# Substitutions in a nanobody designed against a BMC domain-containing protein

The target is a BMC domain-containing protein from a Myxococcales bacterium.

Target sequence: MAEDAPALAALEIGSIARGVSVVDALVKRAEVRLLRSDPVSPGKLLLVFVGGEAEVFESLAAAEEVAGTELLDRLLLPFVHREVVAALDGVDRPPVNDALGILEMKTATATILAADAALKMAEVHLVALHLARGIGGKGYIVFTGTHDSVEASLEAGDAAVAPELRAGYELIARPHPDLDWALGRL

Starting nanobody, numbered sequentially along the chain: QVQLVESGGGLVQAGGSLRLSCTASGRTPSIVITAWFRQAPGKERDRVSAITWSRGTTWYHDSVKGRFTISRDNAKNTVYLQMNSLKPEDTAVYYCAADPNDAFGTGTGYDYWGQGTQVTVSS

Modelled complex:
């Protein structure tokens, strides 16, 4: 209502070579901003981009056409929570206070979907958003808030994703201050 | 593409009750979360309560816990907010909003907002 949030699209492409052609097509079709163009395990290219609704829709359509049979997964969020974009831009949130939620998914696109839903469910803030790199193609999010808010957001994020793509979640109440060092290495 | 229509607002004495309804109509994408927000004059819009459609998980802001209950009727595409033990501080315009995660269209997330319904609690 008061602010437009950007649209976000993500794709996972099964071929790096085809993935490069997909990138070329999507940046040519419309004005979008790439947030990720990462080779990740197991041998796929993760693409994430943002922009206005029409631009993201058009570039995603071009990307899907070029990806063809190499398209493993895709996501379109016409109104993504701004903390998701901030995390992908490398702007991290301050450390934990009352409770932590850790939510893990089997793919990067599922992780982004879960993060968006968790952030929209309750008053929580992202501490970390990690997509696929070095963890076998999985992703995870870490967020903080009051115990009840974290609990609700974990449930909402997990429920937003198809059951076969869920990898579990944990709630940590009143985390020890030394945990912050470990979270910083994630 | 989706329209949300709130009803049930009005004037009530402190300690009274109201039930708000939010009905979705039109071509309905998968809705993941429906939430109630409120905005008092001169204040920012605040999230009051939310519910997931799949599992019915609920969340309440601390200021309404124990007094308000959010629920859903999937067959009617309707979400309710039962507001009990109302206080003058609850006076606000109440909005429902929906977050369709798999909507593939021209909207935005929490893209679907109702026009709002006034709740006034007199002391």
């Amino acid at each position: 209502m008061a602010e437009d949030a950007p649209a976000l699209a993500a794709l996972e492409i099964g071929s790096i070579a085809r993935g490069v052609s997909v990138v070329d097509a999507l940046v040519k079709r419309a004005e979008v901003r790439l947030l990720r163009s990462d080779p990740v395990s197991p041998g796929k290219l993760l693409l994430v981009f943002v922009g206005g609704e029409a631009e993201v829709f058009e570039s995603l359509a071009a990307a899907e056409e070029v990806a063809g049979t190499e398209l493993l997964d895709r996501l379109l969020l016409p109104f993504v929570h701004r903390e998701v974009v901030a995390a992908l831009d490398g702007v991290d949130r301050p450390p934990v206070n009352d409770a932590l939620g850790i939510l893990e998914m089997k793919t990067a696109t599922a992780t982004i979907l879960a993060a968006d839903a968790a952030l929209k469910m309750a008053e929580v803030h992202l501490v970390a958003l990690h997509l696929a790199r070095g963890i076998g193609g999985k992703g995870y999010i870490v967020f903080t808030g009051t115990h009840d808010s974290v609990e609700a957001s974990l449930e909402a994020g997990d429920a937003a994703v198809a059951p076969e793509l869920r990898a579990g979640y944990e709630l940590i109440a009143r985390p020890h201050p030394d945990l912050d060092w470990a979270l910083g290495r994630l | 593409q989706v329209q949300l229509v709130e009803s049930g607002g009005g004037l009530v004495q402190a300690g009274g009750s109201l039930r708000l309804s939010c009905t979705a109509s039109g071509r309905t994408p998968s809705i993941v979360i429906t939430a109630w927000f409120r905005q008092a004059p001169g204040k920012e819009r605040d999230r009051v309560s939310a519910i997931t459609w799949s599992r019915g998980t609920t969340w309440y802001h601390d200021s309404v816990k124990g007094r308000f209950t959010i629920s859903r009727d999937n067959a009617k595409n309707t979400v309710y907010l039962q507001m009990n033990s109302l206080k003058p501080e609850d006076t606000a315009v109440y909005y429902c909003a929906a977050d369709p995660n798999d909507a593939f269209g021209t909207g935005t997330g929490y893209d679907y907002w109702g026009q709002g319904t006034q709740v006034t609690v007199s002391s």

All structures and outcomes here are computed predictions rather than measurements, and real binding may differ.

Design 1. Changing serine 54 to arginine in the binder's CDR2 reduces predicted binding. Ser54 only grazes target Ala159, so little direct contact is given up. The variant cannot be placed reliably on the target, which leaves the loss unexplained. The starting nanobody remains the current lead.

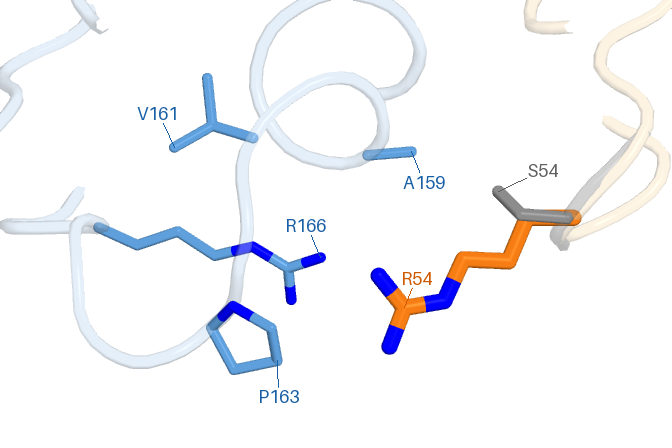
Serine 54 to arginine, with the old side chain in gray, the new one in orange, and target Ala159, Val161, Pro163 and Arg166 in blue. Here and below, any dashes link polar atoms that lie close in one sampled model; the text counts only contacts that most of the models share.

Design 2. The substitution of tryptophan 59 to glutamine in CDR2 ranks worse. Trp59 lies against target Ala122, Glu123, Ser149 and Ala152 and hydrogen bonds to Ser149. The variant's position is uncertain, but glutamine probably cannot replace the broad packing surface of the indole ring.

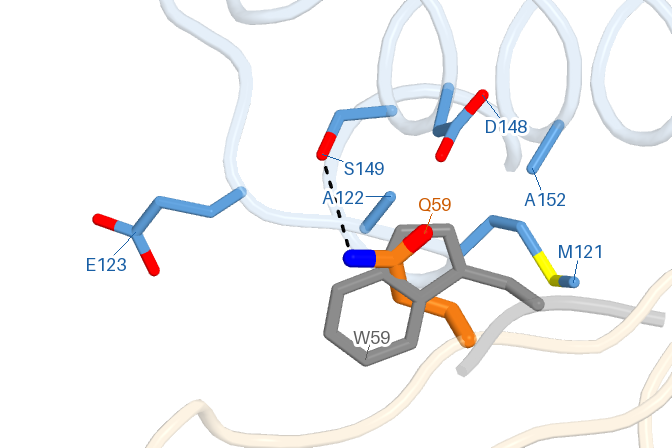
Tryptophan 59 to glutamine, near target Ala122, Glu123, Ser149 and Ala152.

Design 3. Threonine 52 to glycine and arginine 55 to histidine in CDR2, with asparagine 101 to aspartate in CDR3, are together predicted to be harmful. In the current lead, Thr52 rests on target Met121 and Ala156, Arg55 forms salt bridges with target Glu155 and Asp158, and Asn101 makes only glancing contacts. No dependable complex emerges. Lost packing and lost charge pairing are plausible causes, though their effects cannot be separated.

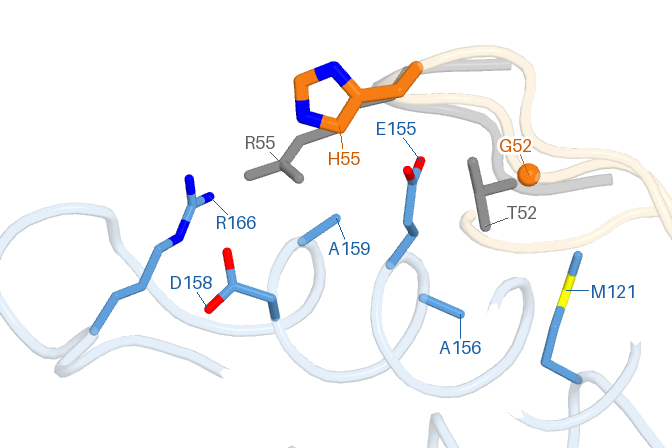
Arginine 55 to histidine and threonine 52 to glycine, with target Met121, Glu155, Ala156 and Asp158.

Design 4. Pairing serine 54 to arginine with glycine 109 to tryptophan in CDR3 is inferior by the score. The original residues lightly touch target Ala159 and Pro78, respectively, and the variant has no well-defined binding mode. Since Arg54 alone also ranks worse, this says little about the tryptophan.

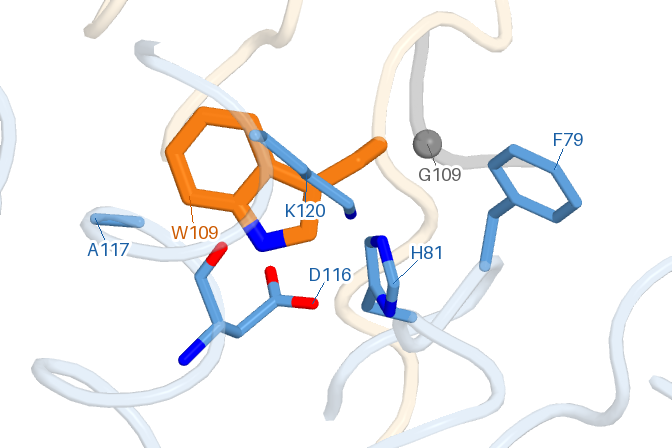
Glycine 109 to tryptophan, overlaid on the earlier design's pose beside target Phe79, His81, Asp116 and Lys120.

Design 5. With threonine 57 to asparagine in CDR2, predicted binding is reduced. Thr57 contacts Ala152 and Glu155 on a target helix and hydrogen bonds to Glu155. Asparagine is also polar but lacks threonine's methyl group and beta branch, so it may fit this helix less well. Its own contacts cannot be assigned with confidence.

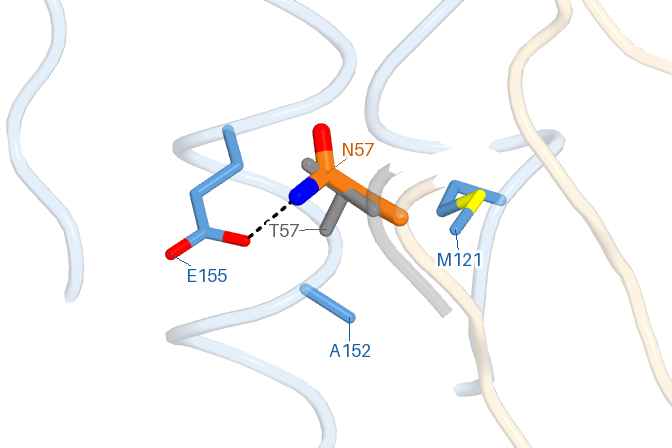
Threonine 57 to asparagine, with target Met121, Ala152 and Glu155.

Design 6. A CDR3 carrying threonine 106 to serine, glycine 107 to leucine and glycine 109 to proline ranks worse. Thr106 and Gly107 have no persistent target contact, and Gly109 only brushes target Pro78, so lost contacts hardly explain the result. The variant docks ambiguously, perhaps because the new residues restrict the shapes the loop can take.

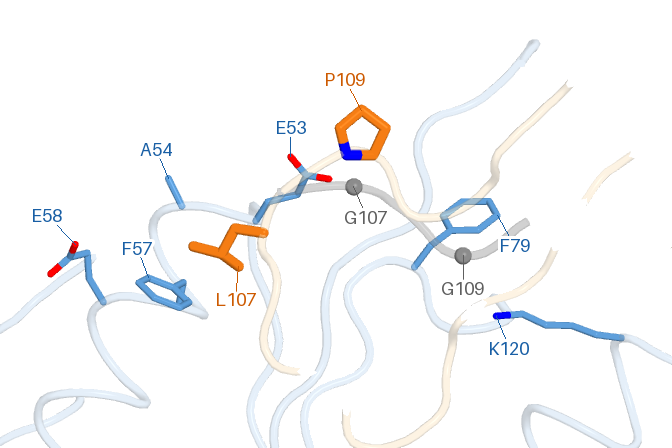
Glycine 109 to proline and glycine 107 to leucine, overlaid on the earlier design's pose with target Phe57, Glu58, Phe79 and Lys120.

Design 7. Threonine 58 to histidine in CDR2, with aspartate 99 to glutamine and aspartate 111 to phenylalanine in CDR3, improves predicted binding. Asp99 forms a salt bridge with target Lys120 but also sits near the like charge of target Asp116, whereas neutral Gln99 touches both only lightly. Position 111 moves from target Phe79 to Lys120, whose long aliphatic stem can support an aromatic ring. His58 makes no lasting contact.

The binder also shifts. Val32 gains contact with target Ala159, and Thr52 and Ser54 with target Glu155. Arg55 loses its salt bridge to target Asp158 but escapes the like charge of target Arg166. Reduced repulsion and new packing may both contribute, and no single substitution can be credited. All three carry forward in the current lead.

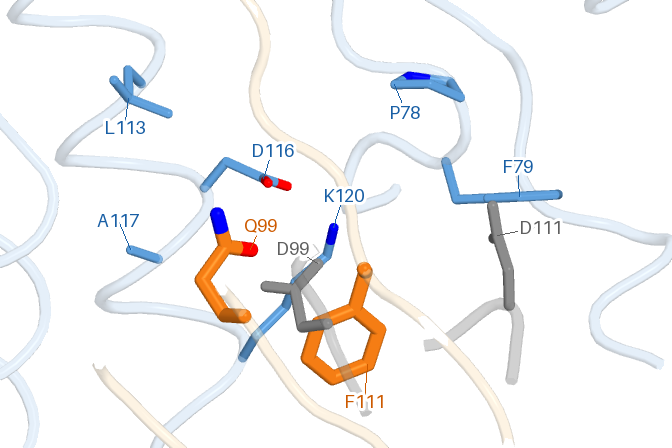
Aspartate 99 to glutamine and aspartate 111 to phenylalanine, with target Phe79, Leu113, Asp116 and Lys120.

Design 8. Glycine 107 to glutamate is predicted to be harmful. In the current lead, Gly107 forms a main-chain hydrogen bond with Leu76 on a target strand, while Glu107 holds no stable contact. Binder Gly109 also loses its bond to Leu76, and binder Asp102 lets go of target Leu113 and Ala160. The substitution appears to dislodge much of CDR3.

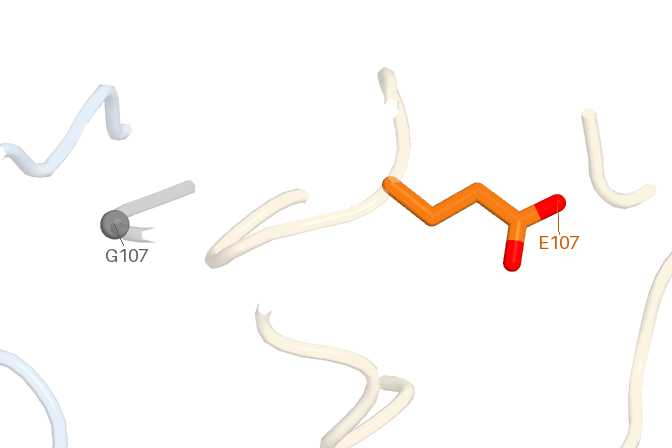
Glycine 107 to glutamate, with the old binder overlaid on the new pose and no target residue close enough to draw.

Design 9. The combination of threonine 106 to leucine, glycine 109 to glutamine and tyrosine 110 to valine is inferior by the score. All three original residues engage the target: Thr106 and Gly109 hydrogen bond through their backbones to Arg74 and Leu76, respectively, and Tyr110 leans on Pro78. The variant cannot be positioned reliably, possibly because this hold on the strand and adjoining loop is disturbed.

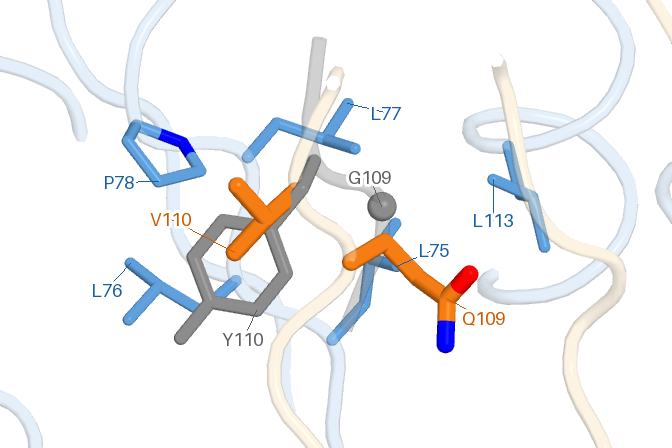
Glycine 109 to glutamine and tyrosine 110 to valine, with target Leu75, Leu76, Leu77 and Pro78.

Design 10. After aspartate 102 to glutamate, threonine 108 to isoleucine and glycine 109 to serine, all in CDR3, predicted binding is essentially unchanged. Glu102 gives up the aspartate's contacts with target Leu113 and Ala160. Ile108 packs against target Leu76, which threonine only skims, and Ser109 keeps the main-chain bond to that residue. The gain and loss may cancel, and the bond evidently does not require glycine. These substitutions are not retained.

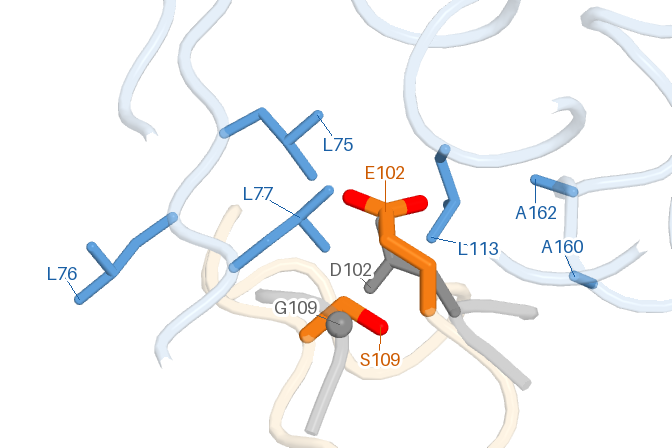
Glycine 109 to serine and aspartate 102 to glutamate, with target Leu76, Leu113 and Ala160.

Design 11. Valine 32 to serine in CDR1, together with serine 54 to lysine, ranks worse. Ser32 loses valine's nonpolar contact with target Ala159 and Ala160. Lys54 lacks serine's hydrogen bond to target Glu155 and lies near the positive target Arg166 without a compensating salt bridge. The binder shifts, and its Thr52 and Arg55 lose packing against Glu155, although Trp59 regains target Ala152. Either substitution could be responsible.

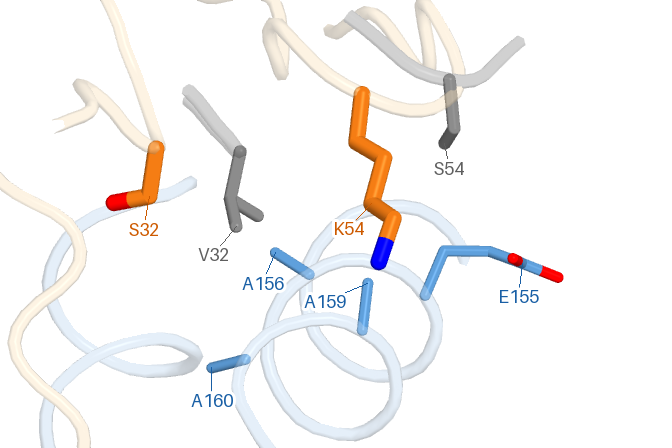
Valine 32 to serine and serine 54 to lysine, with target Glu155, Ala156, Ala159 and Ala160.

Design 12. Alanine 50 to serine in CDR2, with glycine 109 to tryptophan, ranks far better. Ser50 keeps alanine's packing against target Met121 and adds a hydrogen bond to its backbone. Trp109 preserves the main-chain bond to target Leu76 while its ring covers target Leu75, Leu77 and Leu113. Binder Thr108 settles onto Leu76, and Asp102 releases target Leu113 and Ala160. Burying the leucines under a large aromatic group is a plausible source of the gain, but the serine may share in it. Both substitutions pass into the current lead.

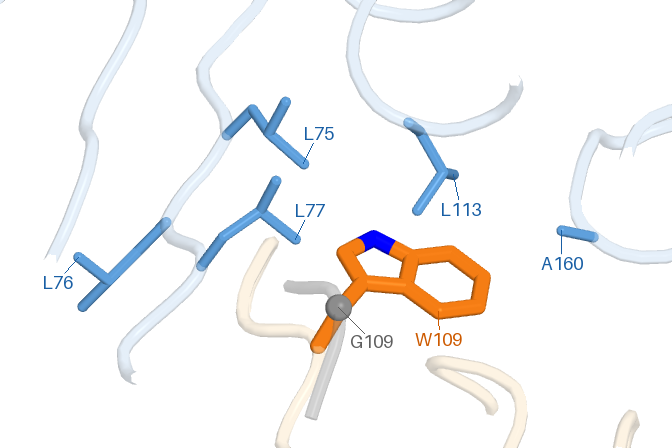
Glycine 109 to tryptophan, with target Leu75, Leu76, Leu77 and Leu113.

Design 13. Reverting serine 50 to alanine, tryptophan 109 to glycine and phenylalanine 111 to aspartate greatly reduces predicted binding. Ala50 cannot supply the hydroxyl's bond to target Met121. Gly109 loses both the leucine contacts and the bond to target Leu76, and Asp111 rests on target Phe79 instead of Lys120. Framework Arg47 also loses a bond to target Leu119 and packing against Ala122. Because Gly109 does bond to Leu76 in design 7, which differs only in having Phe111, the phenylalanine may help position CDR3 along the strand.

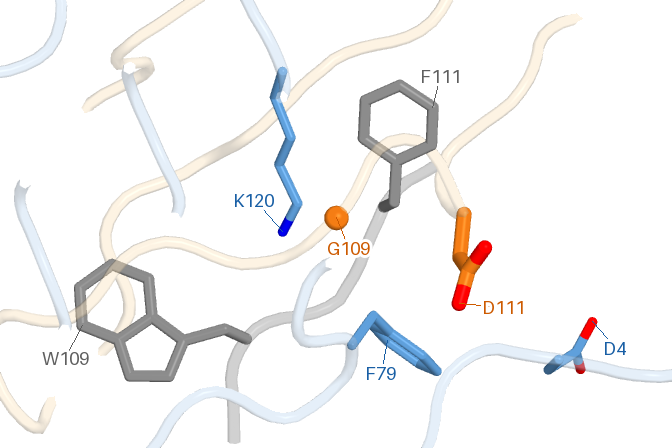
Tryptophan 109 to glycine and phenylalanine 111 to aspartate, with the old binder overlaid on the new pose near target Asp4, Phe79 and Lys120.

Design 14. Threonine 52 to tyrosine, threonine 108 to phenylalanine and tyrosine 110 to arginine are jointly predicted to be very harmful. In the current lead, Thr52 fits against target Met121 and Ala156. Thr108 hydrogen bonds to target Arg74 and contacts Leu76 and Pro78, and Tyr110 also rests on that proline. The variant yields no trustworthy complex. Aromatic rings may be too large for the threonine sites, but the individual effects are unresolved.

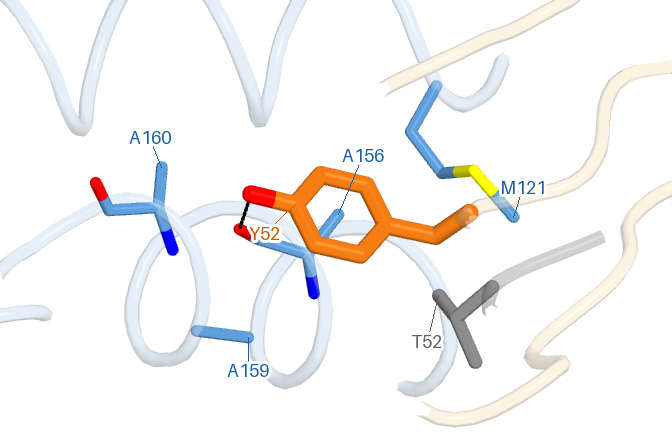
Threonine 52 to tyrosine, with target Met121, Ala156, Ala159 and Ala160.

Design 15. Serine 54 to arginine, made on the current lead, is superior by the score. Where serine only grazes target Ala159, arginine packs against it and forms salt bridges with target Glu155 and Asp158. These gains appear to outweigh the nearby like charge of target Arg166, the lost hydrogen bond from binder Thr57 to Glu155, and the lost contact of binder Trp113 with target Ala2. The same substitution ranks worse in design 1, which suggests that it helps only once the rest of the interface holds it in a suitable position. Arg54 is carried forward.

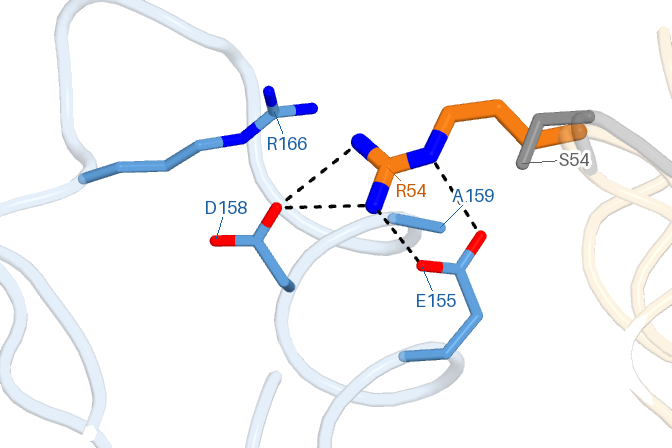
Serine 54 to arginine, with target Glu155, Asp158, Ala159 and Arg166.

Design 16. Asparagine 101 to phenylalanine with glycine 107 to methionine ranks far worse. Asn101 has no persistent contact, whereas Phe101 reaches target Ala160, Val161 and Ala162. Met107 keeps glycine's backbone bonds to target Arg74 and Leu76 and adds packing against Arg74. The contacts do not explain the drop, and added contact alone is evidently no guarantee of a better rank.

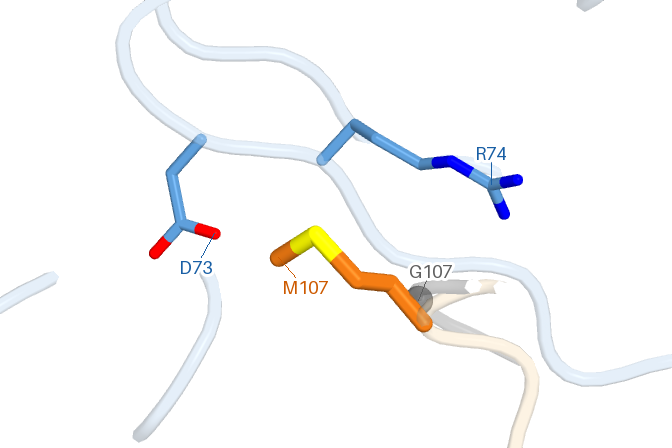
Glycine 107 to methionine, with target Asp73 and Arg74.

Design 15 is the best overall. It ranks far better than the starting nanobody, and its interface is predicted with confidence. It differs from the start by Ser50, Arg54, His58, Gln99, Trp109 and Phe111.

Final sequence: QVQLVESGGGLVQAGGSLRLSCTASGRTPSIVITAWFRQAPGKERDRVSSITWRRGTHWYHDSVKGRFTISRDNAKNTVYLQMNSLKPEDTAVYYCAAQPNDAFGTGTWYFYWGQGTQVTVSS

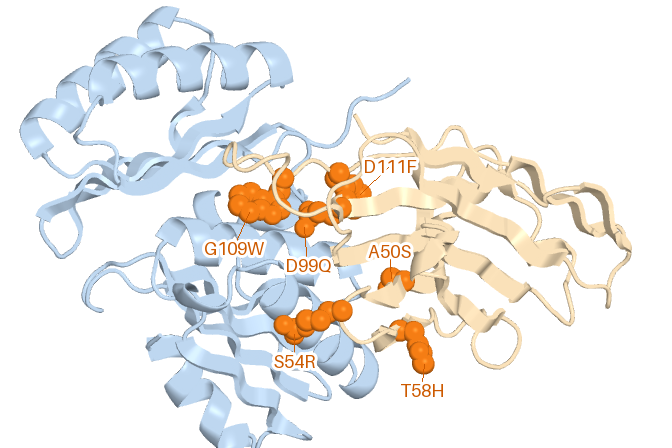
The whole final complex, with the target in pale blue, the binder in pale orange and the side chains that differ from the start as orange spheres.

The predictions favor a binder whose CDR3 runs along the target strand at Arg74 to Leu77, held by backbone hydrogen bonds from positions 106, 107 and 109. The preferred loop has glycine at 107, a large aromatic at 109 over target Leu75, Leu77 and Leu113, and aromatics at 110 and 111 against target Pro78, Phe79 and Lys120. It also carries a neutral residue at 99, although that change is never tested alone.

Against the target helices, the predictions favor compact side chains: nonpolar Val32 and Ile33, and hydroxyl-bearing Ser50, Thr52 and Thr57, which together cover target Met121 and nearby alanines. Binder Trp59 adds a broad ring at target Ser149, and framework Arg47 bonds to the target backbone around Lys120. Positive residues meet the acidic surface, with binder Arg54 and Arg55 at target Glu155, Arg54 also at Asp158, and framework Lys65 at Asp148. Arg54 is favored only in the improved background.

The changes to avoid, by prediction, are glutamine at 59, asparagine at 57 and glutamate at 107. Combined substitutions also argue, less directly, against other large residues at 107, glycine or tyrosine at 52, serine at 32, and removal of the CDR3 aromatics at 109 to 111.